Researcher: The target is adenine DNA glycosylase, and the binder is a 64-residue minibinder.
Target sequence: MSRWHKNKQSAVTSVSNTDNFSQAVLNWFAVNGRKDLPWQQKTGAYSIWISEIMLQQTQVDTVIPYFRRFMQQFPDVNSLANAPLDSVLQHWSGLGYYARARNLHRAAQVLCEQHEGQLPQNLEALCALPGIGRSTAGAILALAFEQRQSILDGNVKRVLCRYYAISQWSGQSAVTKQLWELADKHTPMQQVAAYTQAMMDMGATVCSRSRPHCDLCPLATGCQALAQDIIKNCPAPKPRKPLPERQTRMLMLQTLGSGDILLSQREQQGIWGGLWSFPECPAEQTAEHWCAQHLGITINKPDKKHYWPVRQHCFTHFRLNIEPVHILLDATESQKITDLLVTQGNSLWYHPQQEAHFGLAAPVAKLIQQLK
Starting binder: MTIEEVEEYLKKNHPLLYEKFKRFVKELPKEFIEYLLDYDLSLETLFEELKKAQIAYINGFGFD

Predicted structure:
């Protein structure tokens, strides 16, 4: 793959100390910027790291009380690294997106093991930490250490794409390279922390995705997308491609006598973790073979099984094609499955007419409704 | 581009990111990583997309 191999030198004009772009942004920030946030009162890298992670996917006003409580309980890298994960997750309760908290905890442990409990002042080392990409690493270096580092978060990407009338997807390899060069070009030699904060603020509140306030924008005079009336086209969205597909077979094992169906609780890790579902066999294996191998029952007779139409459930990252197979069990078979699976505690017999007092995945609930 | 080609590139050129990528390969469905690699995307965008996927996959977010 050559798109990442080639280190082409761009023709780069010298950086001007009188950059009108950065001066306009800084002047705007002096008047309009929030300067009283809790993470702005502490210049330590740890507090900036925590706040930057909390602000991913969460609004400032929601983050403030969580940040204060989190910093009281985990005031430094060592205290975070040594804390039980459950304690860290408890202090994250209500923010959502708990992978952020898991990544913070793991990153703190790496910092203690490999960096003497300190955030390294090196861009590459920061980027290697769980949960920290290049833009977050640049923000830490700029905000905590006044190092001249650029950022390119979603807000800054939008501002630059609009300012330069870039109407391609910003994640495309050549476009991302161009955007980093532009971000570097406009990052000033002094007041880097203020500039970095200003760019994030202006992108969030003035040059917003759906309702840009160009009349309030300090960059309006030089903004090419405004001049060309193409603001809504900059940047372009990610090109759509079909999601990958997976197949599975759900075995709806039903007792002839009572009409109960077998449900098993899914592992906590993975799709629908902790929810109750039908047993699944891989689509590559026949239901007959799987049942004989795993349950010790024979379903080869035509009246023992009924294949239902395939239905699709769409996850964010793939589509799942589900082939339901309705399997009818006599009393001997039901007892065998009871002894094999139900007495072990992770499976139960459930009557379709009952209301469930446990969590069901949506396609499972729909299939149960159809069995009524 | 294949997962193996990305791993070889990262091992040679960005060894710290190589370790980060290996964790994503363990945590995410390989066919989704291959889906992302079919795009012409930057290394930074790849890691942003993998992070978004990690969050959504673990939580089981989806749509009907």
């Amino acid at each position: 793959m050559s798109r990442w191999h080639k280190n082409k030198q761009s023709a780069v004009t010298s950086v001007s100390n009188t950059d009108n772009f950065s001066q306009a942004v800084l002047n705007w920030f002096a008047v309009n910027g929030r300067k009283d946030l809790p993470w702005q009162q502490k210049t330590g890298a740890y507090s900036i790291w925590i706040s930057e992670i909390m602000l991913q996917q969460t609004q400032v006003d929601t983050v403030i009380p969580y940040f204060r409580r989190f910093m009281q309980q985990f005031p430094d890298v060592n205290s975070l690294a040594n804390a039980p994960l459950d304690s860290v997750l408890q202090h994250w309760s209500g923010l959502g997106y708990y992978a952020r908290a898991r990544n913070l905890h793991r990153a703190a442990q790496v910092l203690c093991e490999q960096h003497e409990g300190q955030l390294p002042q090196n861009l590459e080392a920061l980027c290697a930490l769980p949960g920290i990409g290049r833009s977050t690493a640049g923000a830490i270096l700029a905000l905590a250490f006044e190092q001249r580092q650029s950022i390119l978060d979603g807000n800054v990407k939008r501002v630059l794409c609009r300012y330069y009338a870039i109407s391609q997807w910003s994640g495309q390899s050549a476009v991302t390279k161009q955007l980093w060069e532009l971000a570097d070009k406009h990052t000033p030699m002094q007041q880097v922390a203020a500039y970095t904060q200003a760019m994030m603020d202006m992108g969030a509140t003035v040059c917003s995705r759906s309702r840009p306030h160009c009349d309030l924008c300090p960059l309006a005079t030089g903004c090419q997308a405004l001049a060309q009336d193409i603001i809504k086209n900059c940047p372009a969205p990610k090109p759509r491609k079909p999601l990958p597909e997976r197949q599975t077979r759900m075995l709806m094992l039903q007792t002839l006598g009572s009409g109960d169906i077998l449900l098993s609780q899914r592992e906590q890790q993975g799709i629908w973790g902790g929810l109750w579902s039908f047993p699944e066999c891989p689509a590559e294996q026949t239901a007959e073979h799987w049942c004989a191998q795993h349950l010790g029952i024979t379903i080869n007779k035509p009246d023992k099984k009924h294949y239902w139409p395939v239905r699709q459930h769409c996850f964010t990252h793939f589509r799942l094609n589900i082939e339901p197979v309705h399997i009818l069990l006599d009393a001997t078979e039901s007892q065998k499955i009871t002894d094999l699976l139900v007495t072990q505690g992770n499976s139960l017999w459930y009557h379709p007419q009952q209301e469930a007092h446990f969590g069901l995945a949506a396609p499972v609930a729909k299939l149960i409704q159809q069995l009524k | 581009m294949t997962i193996e080609e990305v791993e070889e590139y990262l091992k040679k050129n960005h060894p710290l990111l190589y370790e980060k990528f290996k964790r994503f390969v363990k945590e995410l469905p390989k066919e989704f990583i291959e889906y992302l690699l079919d795009y012409d995307l930057s290394l930074e965008t790849l890691f942003e997309e993998l992070k978004k996927a990690q969050i959504a996959y673990i939580n089981g977010f989806g749509f009907d």
The structures and the binding effects we discuss are all computed; none has been measured. The first candidate combines N to Q at position 13, L to F at 16 and D to F at 40. In the starting design, N13 on helix 1 only grazes the target's H5, and L16 on helix 2 packs against E124 and A128. D40, in a loop, forms a salt bridge with the target's R3 and a backbone hydrogen bond with S173. What happens?

Modeller: The candidate is less likely to bind, by the model, so the starting design remains the working design. No reliable pose comes back, so the new contacts are unknown. One plausible factor is that phenylalanine has no charge with which to hold R3, but the three substitutions can't be separated.

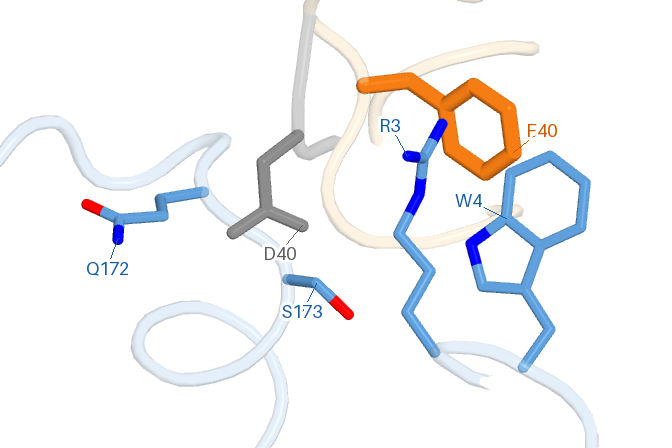
D40F laid onto the earlier design's pose, near target residues R3, W4, Q172 and S173; old side chain gray, new one orange, target blue. The close-ups each come from a single predicted structure, whose polar contacts are dashed; the description keeps to bonds found in a majority of the models.

Researcher: Next is E to Q at position 49. E49 sits on helix 4 and forms a salt bridge with the target's K238. Does a neutral side chain of similar size serve there?

Modeller: It is expected to be a weaker binder, and E49 stays. The model doesn't settle on a trustworthy pose. Glutamine is close to glutamate in shape but uncharged, so the lost attraction to K238 is the likely reason.

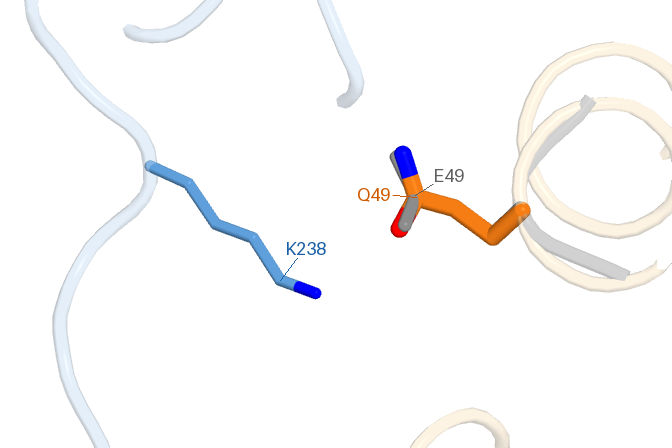
E49Q beside the target's K238.

Researcher: Now Y to F at position 39, with A to T at 56. Y39 is in the loop after helix 3. Its ring packs against the target's W169, K238, P239 and K241, its side chain hydrogen-bonds to the backbone of P239 and K241, and its own backbone bonds to R3. A56, on helix 4, has no steady contact.

Modeller: The pair is predicted to destabilize the complex, and the working design is unchanged. Again the pose is too uncertain to read. Phenylalanine keeps the ring but lacks the hydroxyl, which may cost the bonds to P239 and K241. A share for A56T can't be excluded.

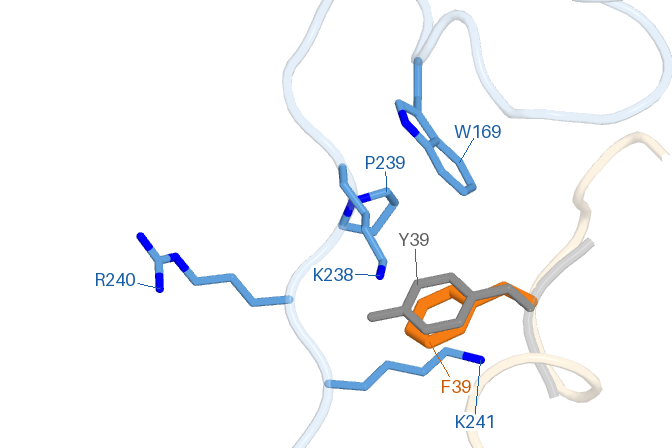
Y39F laid onto the earlier design's pose, near target residues W169, K238, P239, R240 and K241.

Researcher: What about F to M at position 32? F32 is on helix 3 and packs against the target's H317.

Modeller: By the model, it is about as likely to bind as before, so it isn't carried forward. M32 still packs against H317 and adds F315 and F318. Y35 and L36 also gain contact with H317, and Y57 with G270. The contacts don't explain why this extra packing brings no clear gain.

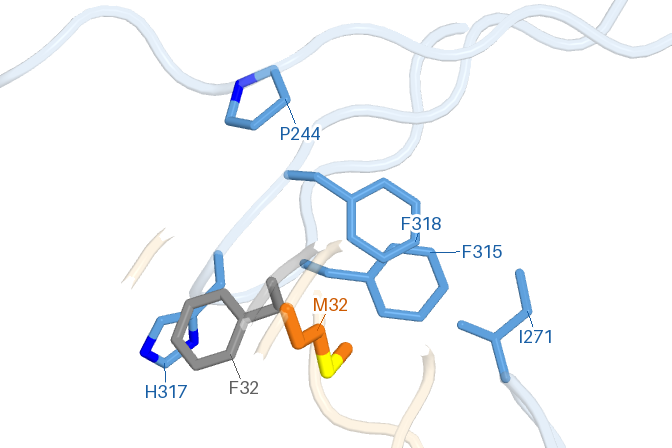
F32M near target residues P244, I271, F315, H317 and F318.

Researcher: The next candidate pairs Y to W at position 39 with D to L at 40. The old residues are the ones described earlier: Y39 against W169 and the K238 to K241 stretch, D40 paired with the target's R3.

Modeller: This one is also expected to be a weaker binder, and both original residues stay. There is no dependable pose to inspect. Leucine, like phenylalanine, can't form D40's salt bridge, which may contribute, but the effect of Y39W can't be told apart from it.

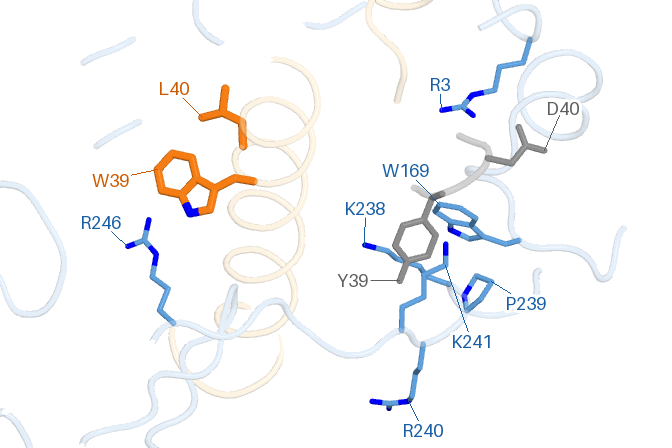
Y39W and D40L laid onto the earlier design's pose, near target residues including R3, W169, K238, P239 and K241.

Researcher: Consider K to Q at position 51. K51 lies on helix 4, hydrogen-bonds to the target's Q56 and packs against G131.

Modeller: It is much more likely to bind, by the model, and becomes the working design. Q51 still packs against G131, but its side chain now hydrogen-bonds to that residue's backbone instead of to Q56. A neutral amide may suit this loop better than a charged amine, though one exchanged bond hardly accounts for so large a gain. Nearby contacts shift too: S42 now packs against S173, and I55 against R100 rather than A99.

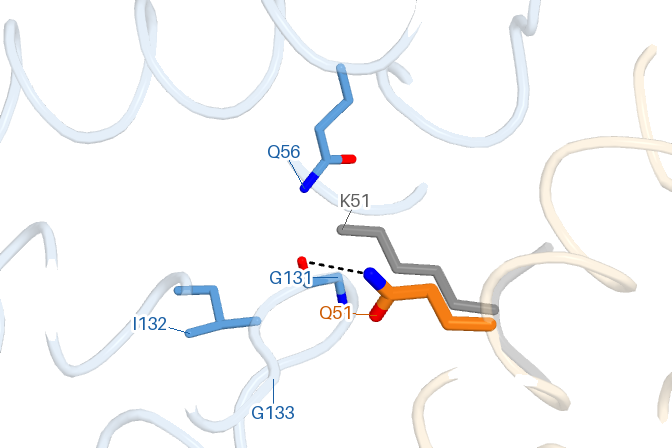
K51Q near target residues Q56, G131, I132 and G133.

Researcher: Building on Q51, take E to Y at position 27, S to V at 42 and T to D at 45. E27, on helix 2, just brushes the target's Q269. S42, in a loop, packs against S173 and T176. T45, on helix 4, packs against G171 and hydrogen-bonds to T176.

Modeller: The trio is predicted to destabilize the complex strongly, and none of it is kept. The pose is unreliable. Valine can't hydrogen-bond through its side chain and aspartate brings a new charge, so either could disturb this polar patch, but the bulky tyrosine may matter as well.

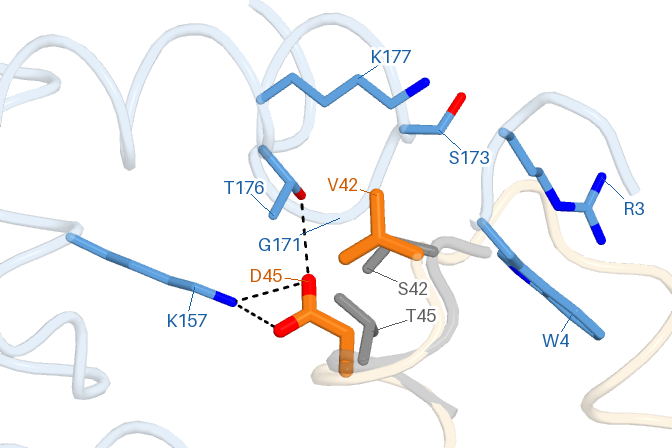
S42V and T45D near target residues including W4, G171, S173 and T176.

Researcher: Then G to D at position 62, in the binder's C-terminal loop, where the glycine makes no steady contact.

Modeller: The model sees essentially no change in binding, so the working design keeps G62. D62 does form salt bridges with the target's R311 and K366. Perhaps these charges lie too far out for their pairing to add much.

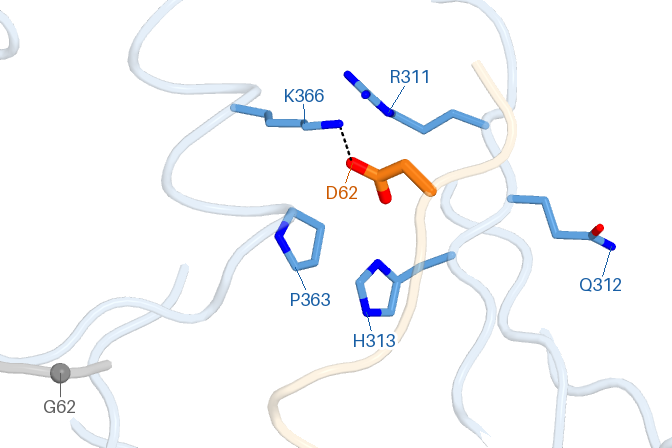
G62D, with the old binder laid onto the new pose, near target residues R311, Q312, H313, P363 and K366.

Researcher: Another helix 4 candidate joins E to R at position 48, A to V at 53 and I to M at 55. E48 forms a salt bridge with the target's K157, A53 packs against H317, and I55 packs against Y97 and R100.

Modeller: It is far less likely to bind, by the model, and is dropped. V53 and M55 keep their neighbors' contacts, while R48 bonds to the backbone of L152 and sits near K157. Two positive charges there would repel, which makes E48R the plainest suspect, though not an isolated one.

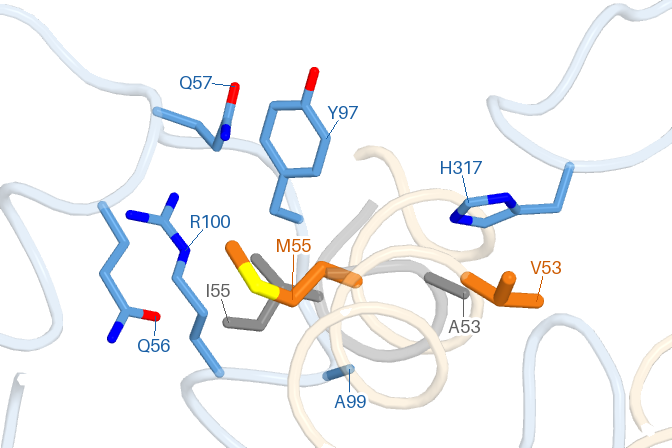
A53V and I55M near target residues Q56, Q57, Y97, A99, R100 and H317.

Researcher: How about R to G at position 23 on helix 2, with D to T at 64, the last residue? R23 lightly touches the target's A128 and P130, and D64 lightly touches S93.

Modeller: The pair is expected to be a weaker binder, and the working design stands. Neither new residue has a steady contact. Elsewhere L41 loses W169 and S42 loses S173, while T45 gains a bond to the backbone of G171. Glycine tends to loosen helices, which may matter more than the slight contacts lost.

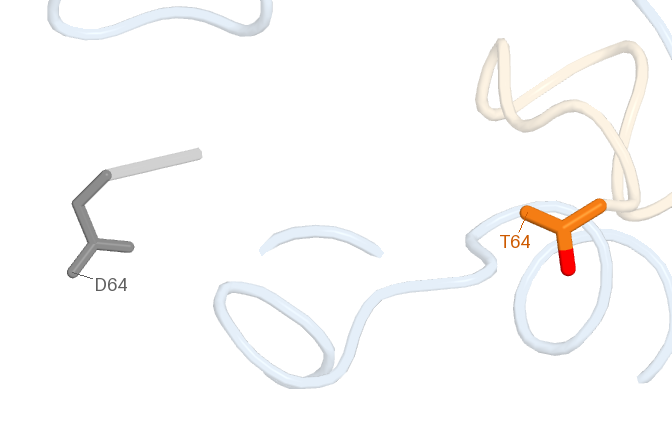
D64T, with the old binder laid onto the new pose; no target residue is close enough to be drawn.

Researcher: Position 27 again, this time E to A alone. The glutamate still only brushes Q269.

Modeller: Predicted binding is practically level, so E27 remains. A27 makes only a glancing contact with G270. With so little touching the target before or after, a flat result is unsurprising.

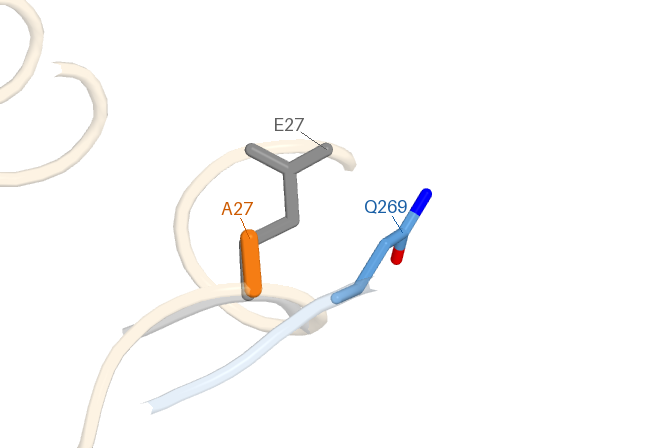
E27A near the target's Q269.

Researcher: Now F to M at position 32 returns, together with N to D at 59. F32 packs against H317. N59, near the end of helix 4, packs against the target's Y97 and hydrogen-bonds to the backbone of Y98.

Modeller: The pair is predicted to stabilize the complex and becomes the working design. D59's side chain bonds to the backbone of Y97, Y98 and A99, and M32 packs against F318 as well as H317. E49 also gains a hydrogen bond to H317. F32M alone was neutral in the earlier background, so D59 may be the larger contributor, but it wasn't tested by itself.

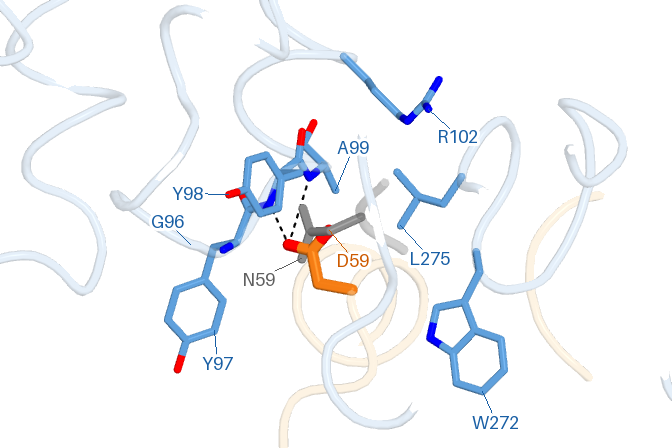
N59D near target residues including Y97, Y98, A99 and R102.

Researcher: From there, K to A at position 20, P to I at 29 and E to L at 31. K20, on helix 2, hydrogen-bonds to the backbone of the target's C127, L129 and I132. P29, in a loop, packs against R246 and F318. E31, on helix 3, packs against P244 and forms a salt bridge with R246.

Modeller: Much weaker binding is expected, and all three original residues stay. No confident arrangement emerges. Alanine and leucine can make neither K20's hydrogen bonds nor E31's salt bridge, a likely cause, though the shares are unknown.

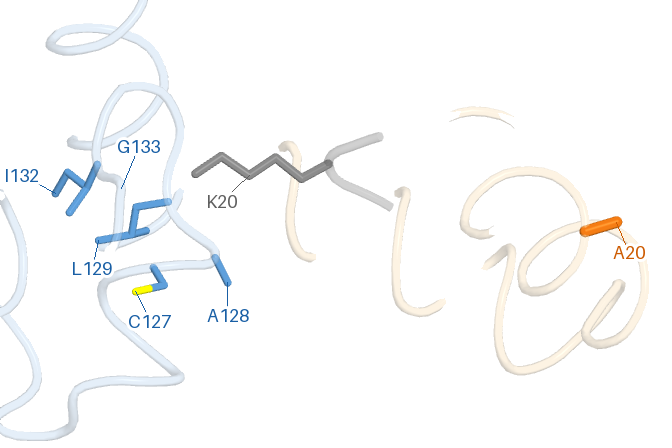
K20A laid onto the earlier design's pose, near target residues C127, A128, L129, I132 and G133.

Researcher: The next candidate has T to G at position 45, A to S at 53 and F to E at 61. T45 packs against G171 and bonds to T176, A53 packs against H317, and F61, in the C-terminal loop, packs against Y97.

Modeller: It is more likely to bind, by the model, and is the new working design. G45 touches nothing steadily, S53 hydrogen-bonds to H317, and E61 still packs against Y97. The new bond from S53 may help, but the three can't be ranked.

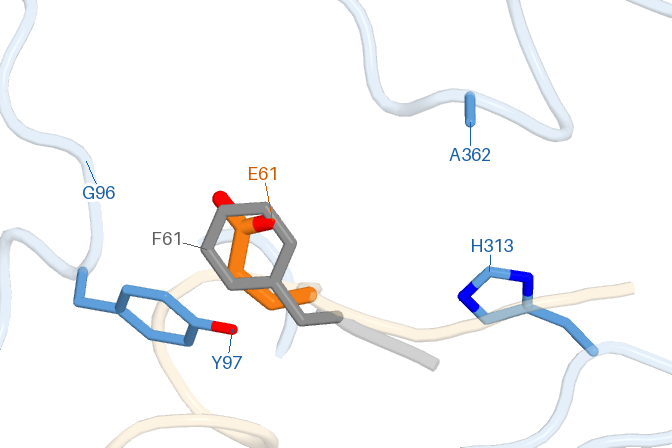
F61E near target residues G96, Y97, H313 and A362.

Researcher: On helix 3, try M to L at position 32, Y to R at 35 and L to K at 36. M32 packs against H317 and F318, Y35 against K241, L243, P244 and H317, and L36 against H317.

Modeller: The trio is predicted to destabilize the complex, so the working design holds. L32 loses F318. R35 bonds to the backbone of K241 and P242 but no longer packs against L243 or P244, and K36 comes near K238. Added positive charge beside the target's lysines is a likely problem, with no way to divide the blame.

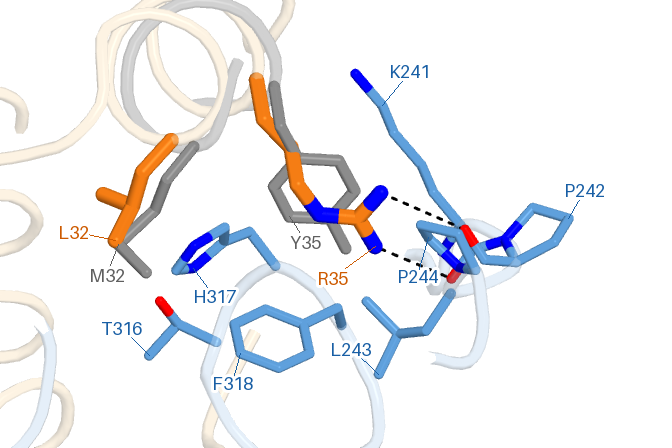
M32L and Y35R near target residues including K241, L243, P244, H317 and F318.

Researcher: Which design stands at the end, and what does this target want from a binder?

Modeller: The best is the working design with G45, S53 and E61, which also carries M32, Q51 and D59. By the model, it is far more likely to bind than the starting design.
Final binder: MTIEEVEEYLKKNHPLLYEKFKRFVKELPKEMIEYLLDYDLSLEGLFEELQKSQIAYIDGEGFD

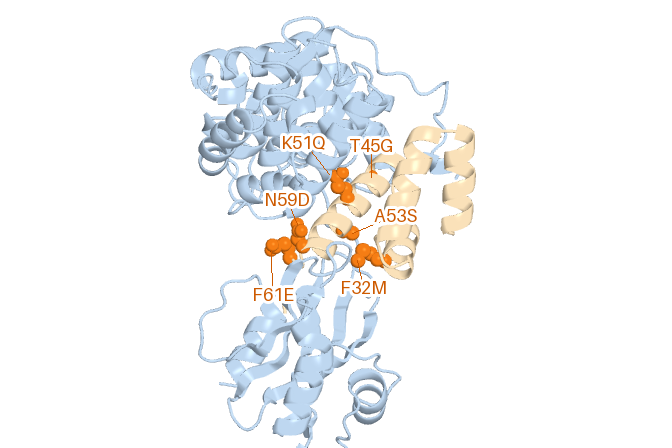
The whole final complex, target pale blue and binder pale orange, with the side chains that differ from the start as orange spheres.

Modeller: The predictions favor acids facing the target's basic residues: E49 at K238 most clearly, since it was tested alone, and probably D40 at R3, E48 at K157 and E31 at R246. Y39 appears to need both its ring and its hydroxyl, and K20 probably needs its hydrogen bonds to the target's backbone. At position 51 a neutral amide is strongly favored over lysine. An acid at 59 looks helpful, and so does a small polar residue at 53, though both arrived in company.

Helix 3 seems to want uncharged packing at 32, 35 and 36, against H317 and its neighbors; phenylalanine and methionine did equally well at 32 when compared directly. Position 45 can apparently do without contact, and 27 tolerates alanine. What to avoid is extra positive charge near K157, K238 or K241, and trading a charged or hydrogen-bonding side chain for a greasy one where it already has a partner on the target.